# An antibody Fv against a cyanobacterial Rho-binding antiterminator

An arginine on a β-strand marks this site on the Rho-binding antiterminator from Cyanobacteriota, offering a positive charge and hydrogen-bond donors near a nonpolar patch and an acidic N-terminus. All structures and binding effects described here are computed, not measured.

Target sequence: MDDYYLVDCGFHDQLEALATLRQICQISYRTVTGEVVEVQDQIVDVYAANHADFLKLKNGTEIRLDRLISVNGNPTRLAS

Starting Fv: VH: EVQLQQSGTVLARPGASVKMSCEASGYTFTDYWMHWVKQRPGQGLEWIGAIHLGNGKTSYIQKFKGKAKLTAVTSTTSVYMELSSLTNEDSAVYYCTLEKPRGYIEYWGQGTLVTVSA VL: EIVLTQSPVTLSVTPGDSVSLSCRASRDITVAFHWFQQTSHESPRLLIKYMKLLASGIPSRFSGSGSGTDFTLSINSVETEDFGMYFCQQDKTRPYTFGGGTKLEIK

Numbering is sequential along each chain. Binder residues carry VH or VL, and unprefixed residues belong to the target. The arginine is R30, which initially forms a salt bridge with VL D91. Each round edits the template, meaning the best design so far.

## 1. VH H52Y, VH R102Q and VL K92R

Compared with the template, these edits produce roughly equivalent predicted binding. In CDR-H3, VH R102 rests against L78, whereas the glutamine lies against R67 and makes backbone-mediated hydrogen bonds with R30, D66 and L68. VL R92 keeps the lysine's bonds to the V36 backbone but loses its salt bridge to E35, and VH Y52 only brushes R67. The pose shifts, and gains may offset losses. The template stays.

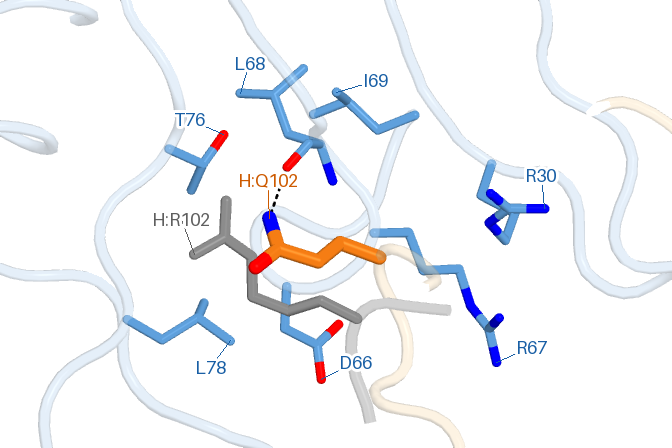
VH R102Q near R30, D66, R67 and L68, with the old side chain gray, the new one orange and target residues blue. Here and below, any dashes link polar atoms that lie close in one sampled model; the discussion ignores those that don't recur across predictions.

## 2. VH R102Q and VL M51A

For this binder, the pair is predicted to hinder binding, and it is set aside. The model cannot place the variant reliably. VL M51 in CDR-L2 has no lasting target contact, so contacts do not explain the result. Since the glutamine is tolerated in round 1, the alanine may remove support within the Fv.

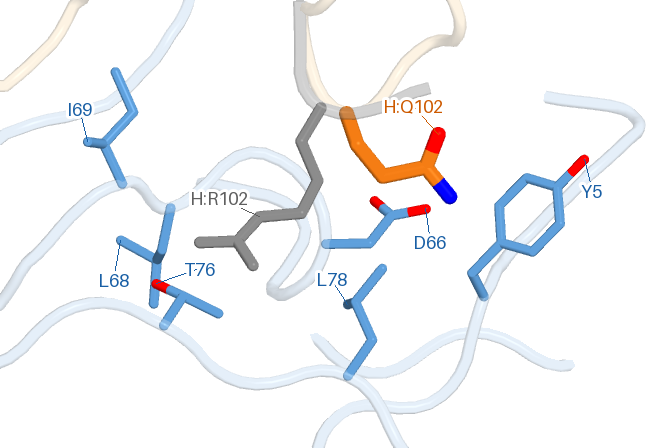
VH R102Q with D66, L68, I69, T76 and L78.

## 3. VH Y32F and VL T93N

These edits render the modelled binder less sticky toward the target. VH Y32 in CDR-H1 grazes Y5, and VL T93 in CDR-L3 leans on E35. The edits remove a hydroxyl from one and a branched shape from the other. With no dependable pose, either could be responsible, and neither is kept.

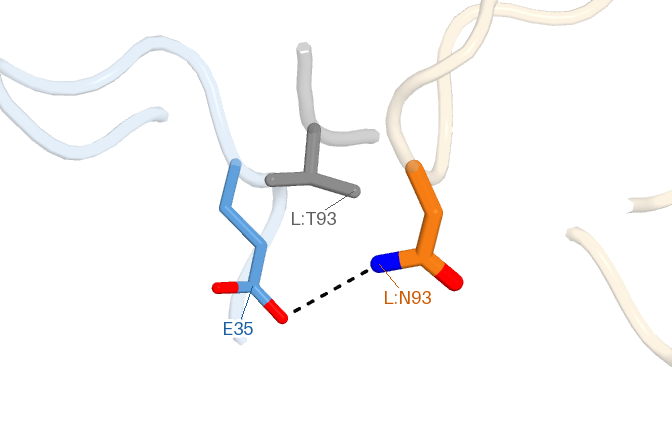
VL T93N beside E35.

## 4. VH Y32H and VH R102Q

Relative to the template, this pair produces much tighter predicted binding. Where tyrosine only grazes Y5, VH H32 hydrogen-bonds to it and sits against both Y5 and D3. VH Q102 retains the arginine's L78 contact, regains the network of round 1 and adds a bond to T76. The pose shifts, bringing VH Y27 and VH T30 onto the N-terminus.

A compact polar ring plausibly suits Y5, while a neutral amide avoids placing another positive charge near R30 and R67. The glutamine brings no gain with its earlier partners, so the combination seems to matter. Both edits enter the template.

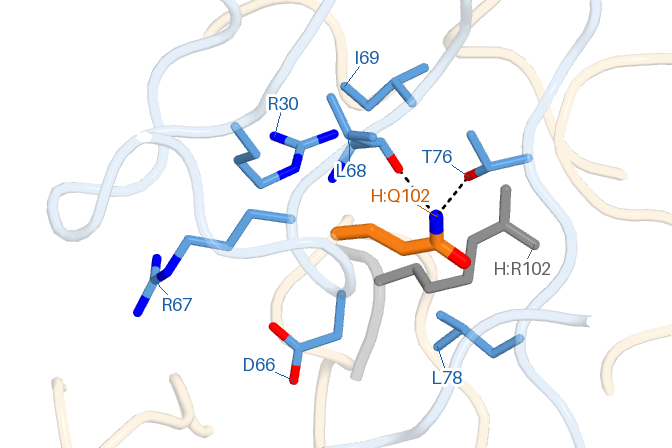
VH R102Q among R30, D66, R67, L68, T76 and L78.

## 5. VL Y50E and VL D91Y

For this binder, these edits greatly hinder predicted binding, and no reliable pose emerges. VL Y50 in CDR-L2 covers I69 and P75, a nonpolar surface that offers glutamate little. Tyrosine at VL 91 cannot reproduce the aspartate's salt bridge with R30. Either loss could be costly, and the template stands.

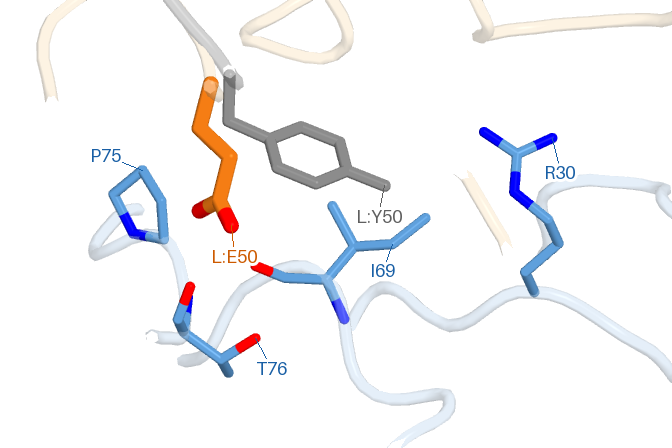
VL Y50E, laid onto the earlier design's pose, with R30, I69, P75 and T76.

## 6. VH H32Y, VL K52R and VL L53M

Together these make the binder far less sticky in the prediction, leaving its placement uncertain. The reversion removes the histidine that bonds to Y5. In CDR-L2, VL K52 rests on P75 and VL L53 on P75 and R77, so even conservative replacements could disturb the fit. The effects cannot be separated, and none of the edits is retained.

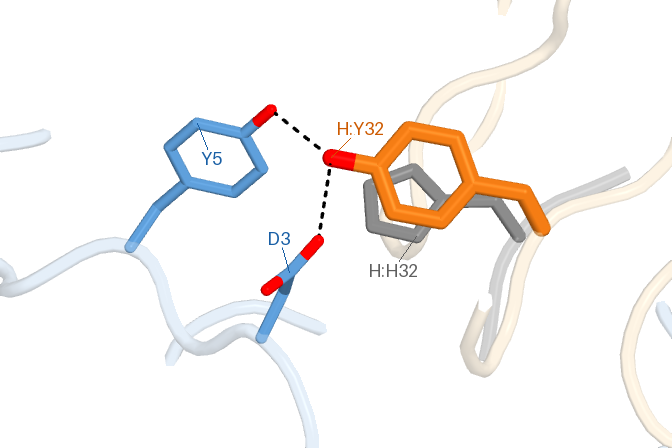
VH H32Y with D3 and Y5.

## 7. VL T30K, VL Y50F and VL K92R

Against the template, this set produces tighter predicted binding and is carried forward. VL R92 forms a salt bridge with E38, where the lysine merely lies against V36. VL F50 covers I69 and P75 as tyrosine does, suggesting that the hydroxyl is dispensable. VL K30, like the threonine, only skims E38. The salt bridge is the clearest change, though its contribution is not isolated and it does not appear with the same edit in round 1.

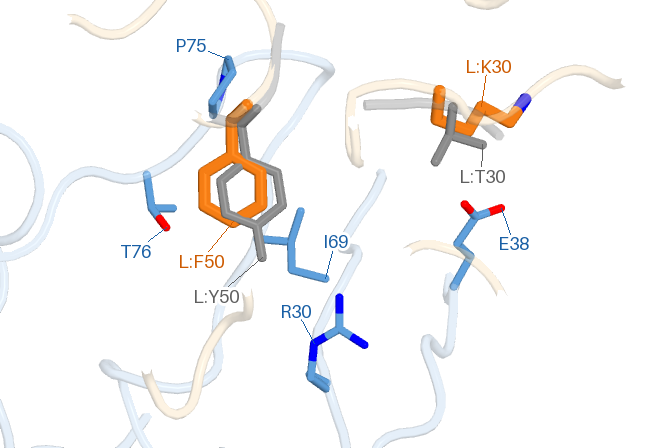
VL Y50F and VL T30K with E38, I69 and P75.

## 8. VH G103L and VL L54Y

For this binder, the pair is expected to hinder binding severely, and the model finds no convincing complex. VH G103 lies lightly against R30, directly after VH Q102, so a leucine might crowd the site or distort the loop. VL L54 bonds to R77 through its backbone, which a bulkier ring could displace. The template is unchanged.

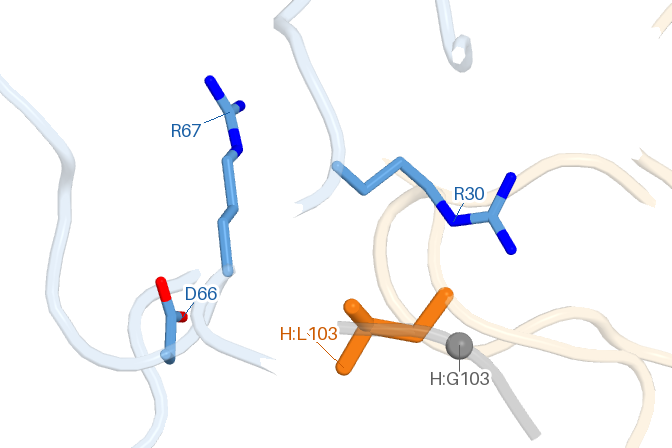
VH G103L near R30, D66 and R67.

## 9. VL K49E and VL L53M

These edits leave the modelled binder much less sticky, and both are dropped. At framework position VL 49, glutamate turns a like-charge approach to R77 into a salt bridge. VL M53 keeps the leucine's contacts with P75 and R77 and adds T76, but VL F50 loses P75. The contacts hardly explain so large a decline. Methionine also features in round 6, which casts suspicion on it without proof.

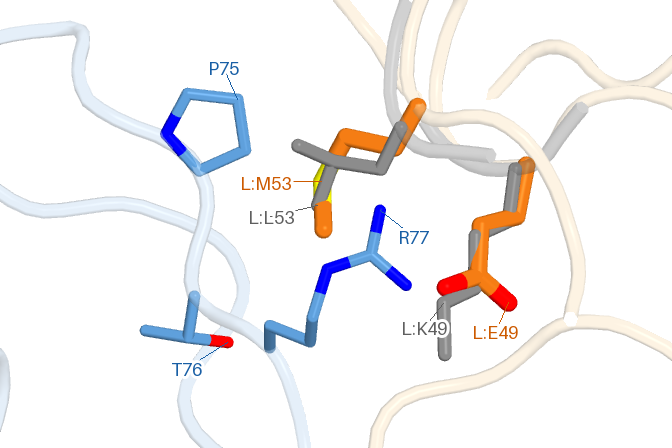
VL L53M and VL K49E with P75, T76 and R77.

## 10. VH Y104L and VL A32D

Compared with the template, these edits produce tighter computed binding, and both are adopted. VH L104 gives up the tyrosine's faint contact with L78. In CDR-L1, where alanine has no steady contact, VL D32 lightly approaches R30, V36 and I69. Its charge may complement R30, although no salt bridge appears. Nearby, VH Q102 trades R67 for I69 and VL R92 settles against E38, so the benefit may be indirect.

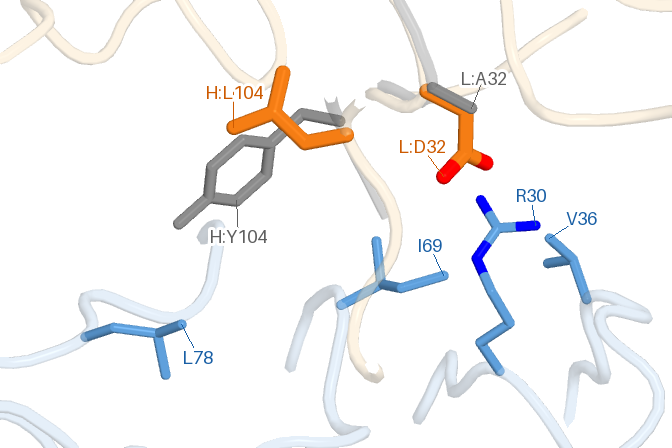
VL A32D and VH Y104L with R30, V36, I69 and L78.

## 11. VL D32L and VL R94N

For this binder, the pair strongly hinders predicted binding and is discarded. VL L32 presses on V36 and I69 more fully than aspartate, but removes a negative charge near R30. VL N94 loses the arginine's slight contact with T33 and G34. VH Q102 returns from I69 to R67, and VL R92 no longer nestles against E38. Added nonpolar contact apparently fails to compensate.

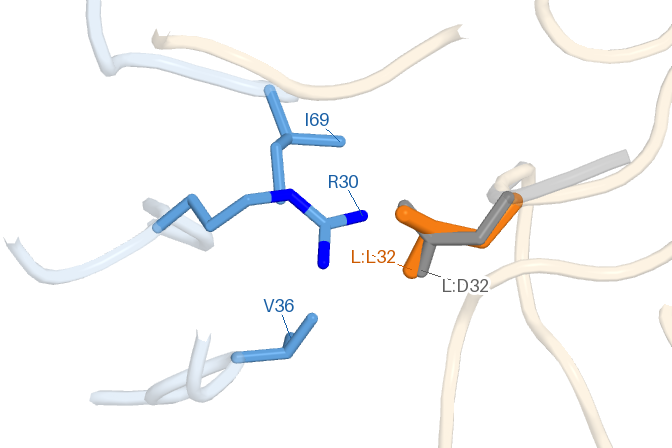
VL D32L with R30, V36 and I69.

## 12. VH L53P, VH K100M and VL L53D

This set renders the binder far less sticky in the model, with no trustworthy pose. VH L53 makes no steady contact, but proline could reshape CDR-H2. VH K100 lies against Y5, and methionine lacks its charge. Aspartate at VL 53 might attract R77 but is a poor cover for P75. The cause is unresolved, and the template remains.

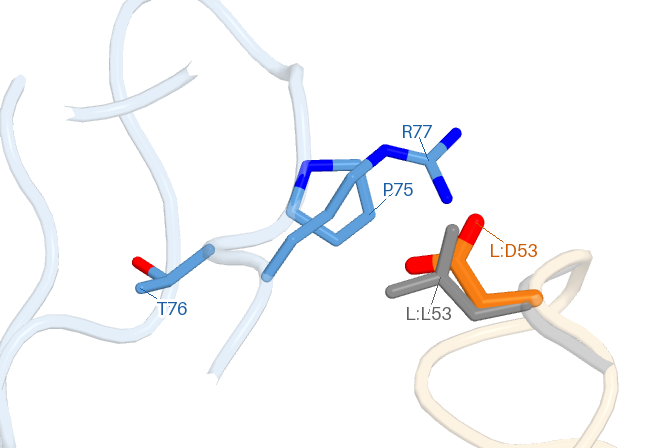
VL L53D, laid onto the earlier design's pose, with P75, T76 and R77.

## 13. VL R92Y and VL Y96W

Relative to the template, these CDR-L3 edits produce much looser predicted binding. VL Y92 contacts V36 and E38, but replaces the salt bridge to E38 with a hydrogen bond. VL W96 only grazes R30, losing the tyrosine's hydrogen bond. Larger aromatic surfaces seem a poor exchange for these polar interactions, and neither is kept.

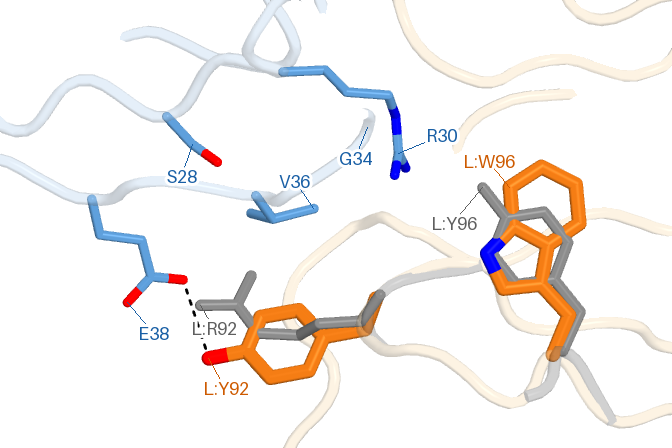
VL R92Y and VL Y96W with R30, V36 and E38.

## 14. VH F29N and VL R94N

For this binder, these edits sharply hinder computed binding and leave the pose undetermined. VH F29 only brushes D3, and VL R94 skims T33 and G34, too little to explain the loss. The phenylalanine may support CDR-H1, while VL R94N is shared with round 11 and could contribute to both declines. The template holds.

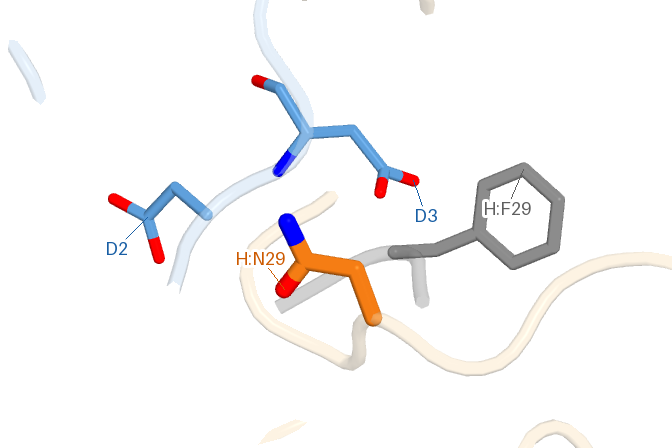
VH F29N near D2 and D3.

## 15. VH K100N, VH Q102R and VL D32A

These edits make the binder much less sticky by prediction, and none is adopted. Asparagine shortens the side chain resting on Y5. Arginine replaces the glutamine that links R30, D66, L68 and T76, while alanine withdraws an acid near R30. The last two changes make the binder more positive beside that arginine, a plausible penalty, but there is no reliable pose to confirm it.

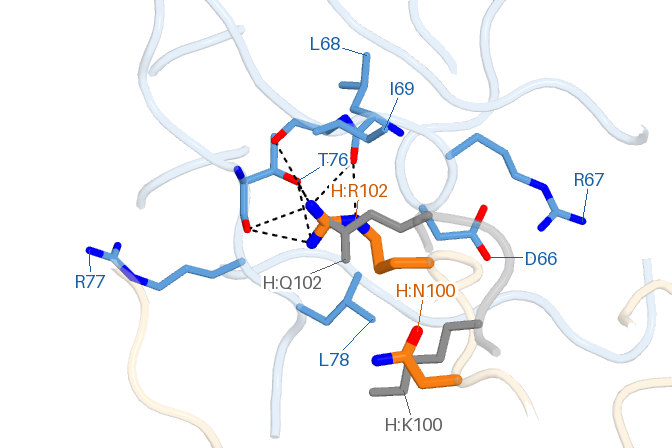
VH Q102R and VH K100N with D66, R67, L68, T76 and L78.

## 16. VH T28D and VH E99P

Compared with the template, this pair produces far looser predicted binding, and the variant's position is unresolved. VH T28 lightly meets M1 and D3, where aspartate could face repulsion. Proline removes the salt bridge between VH E99 and R30 and constrains CDR-H3. Either might account for the decline, and both are left out.

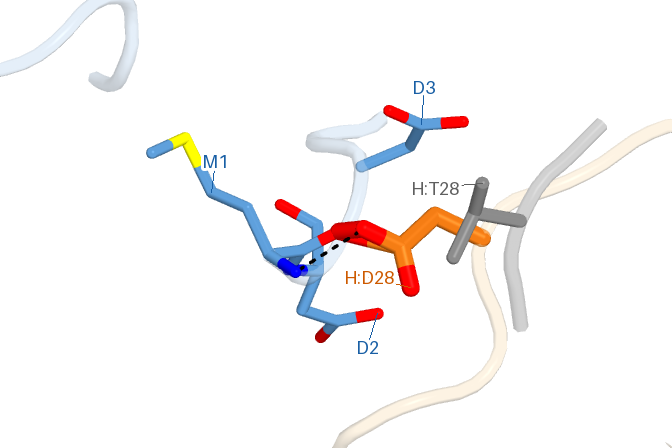
VH T28D with M1, D2 and D3.

## What the target asks of a binder

The best design overall comes from round 10 and carries VH Y32H, R102Q and Y104L with VL T30K, A32D, Y50F and K92R. Its interface is confidently modelled, and its predicted binding is far better than that of the start.

Final Fv: VH: EVQLQQSGTVLARPGASVKMSCEASGYTFTDHWMHWVKQRPGQGLEWIGAIHLGNGKTSYIQKFKGKAKLTAVTSTTSVYMELSSLTNEDSAVYYCTLEKPQGLIEYWGQGTLVTVSA VL: EIVLTQSPVTLSVTPGDSVSLSCRASRDIKVDFHWFQQTSHESPRLLIKFMKLLASGIPSRFSGSGSGTDFTLSINSVETEDFGMYFCQQDRTRPYTFGGGTKLEIK

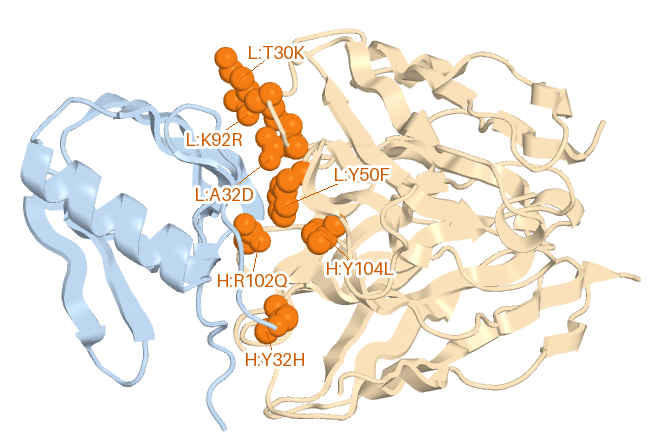
The final complex, with the target pale blue, the binder pale orange and side chains that differ from the start as orange spheres.

The predictions favor acidic and polar partners around R30: salt bridges from VH E99 and VL D91, a hydrogen bond from VL Y96, and VL D32 nearby. They favor neutral glutamine at VH 102, bonding with D66, L68 and T76 and lying against I69 and L78. Y5 is met by histidine at VH 32, supported by VH K100 and VH P101.

The I69 and P75 patch suits nonpolar cover from VL F50, with VL L53 spanning P75 and R77. Complementary charges complete the interface, with VL R92 facing E38 and VH D31 facing R64 and R67.

Because the edits come in groups, these preferences remain inferences. The predictions argue against stripping polar partners from R30, putting acids over P75, enlarging VH G103 or introducing proline at VH 53 or VH 99. They also discourage assuming that a new salt bridge ensures a gain, or that a residue with little target contact is free to change.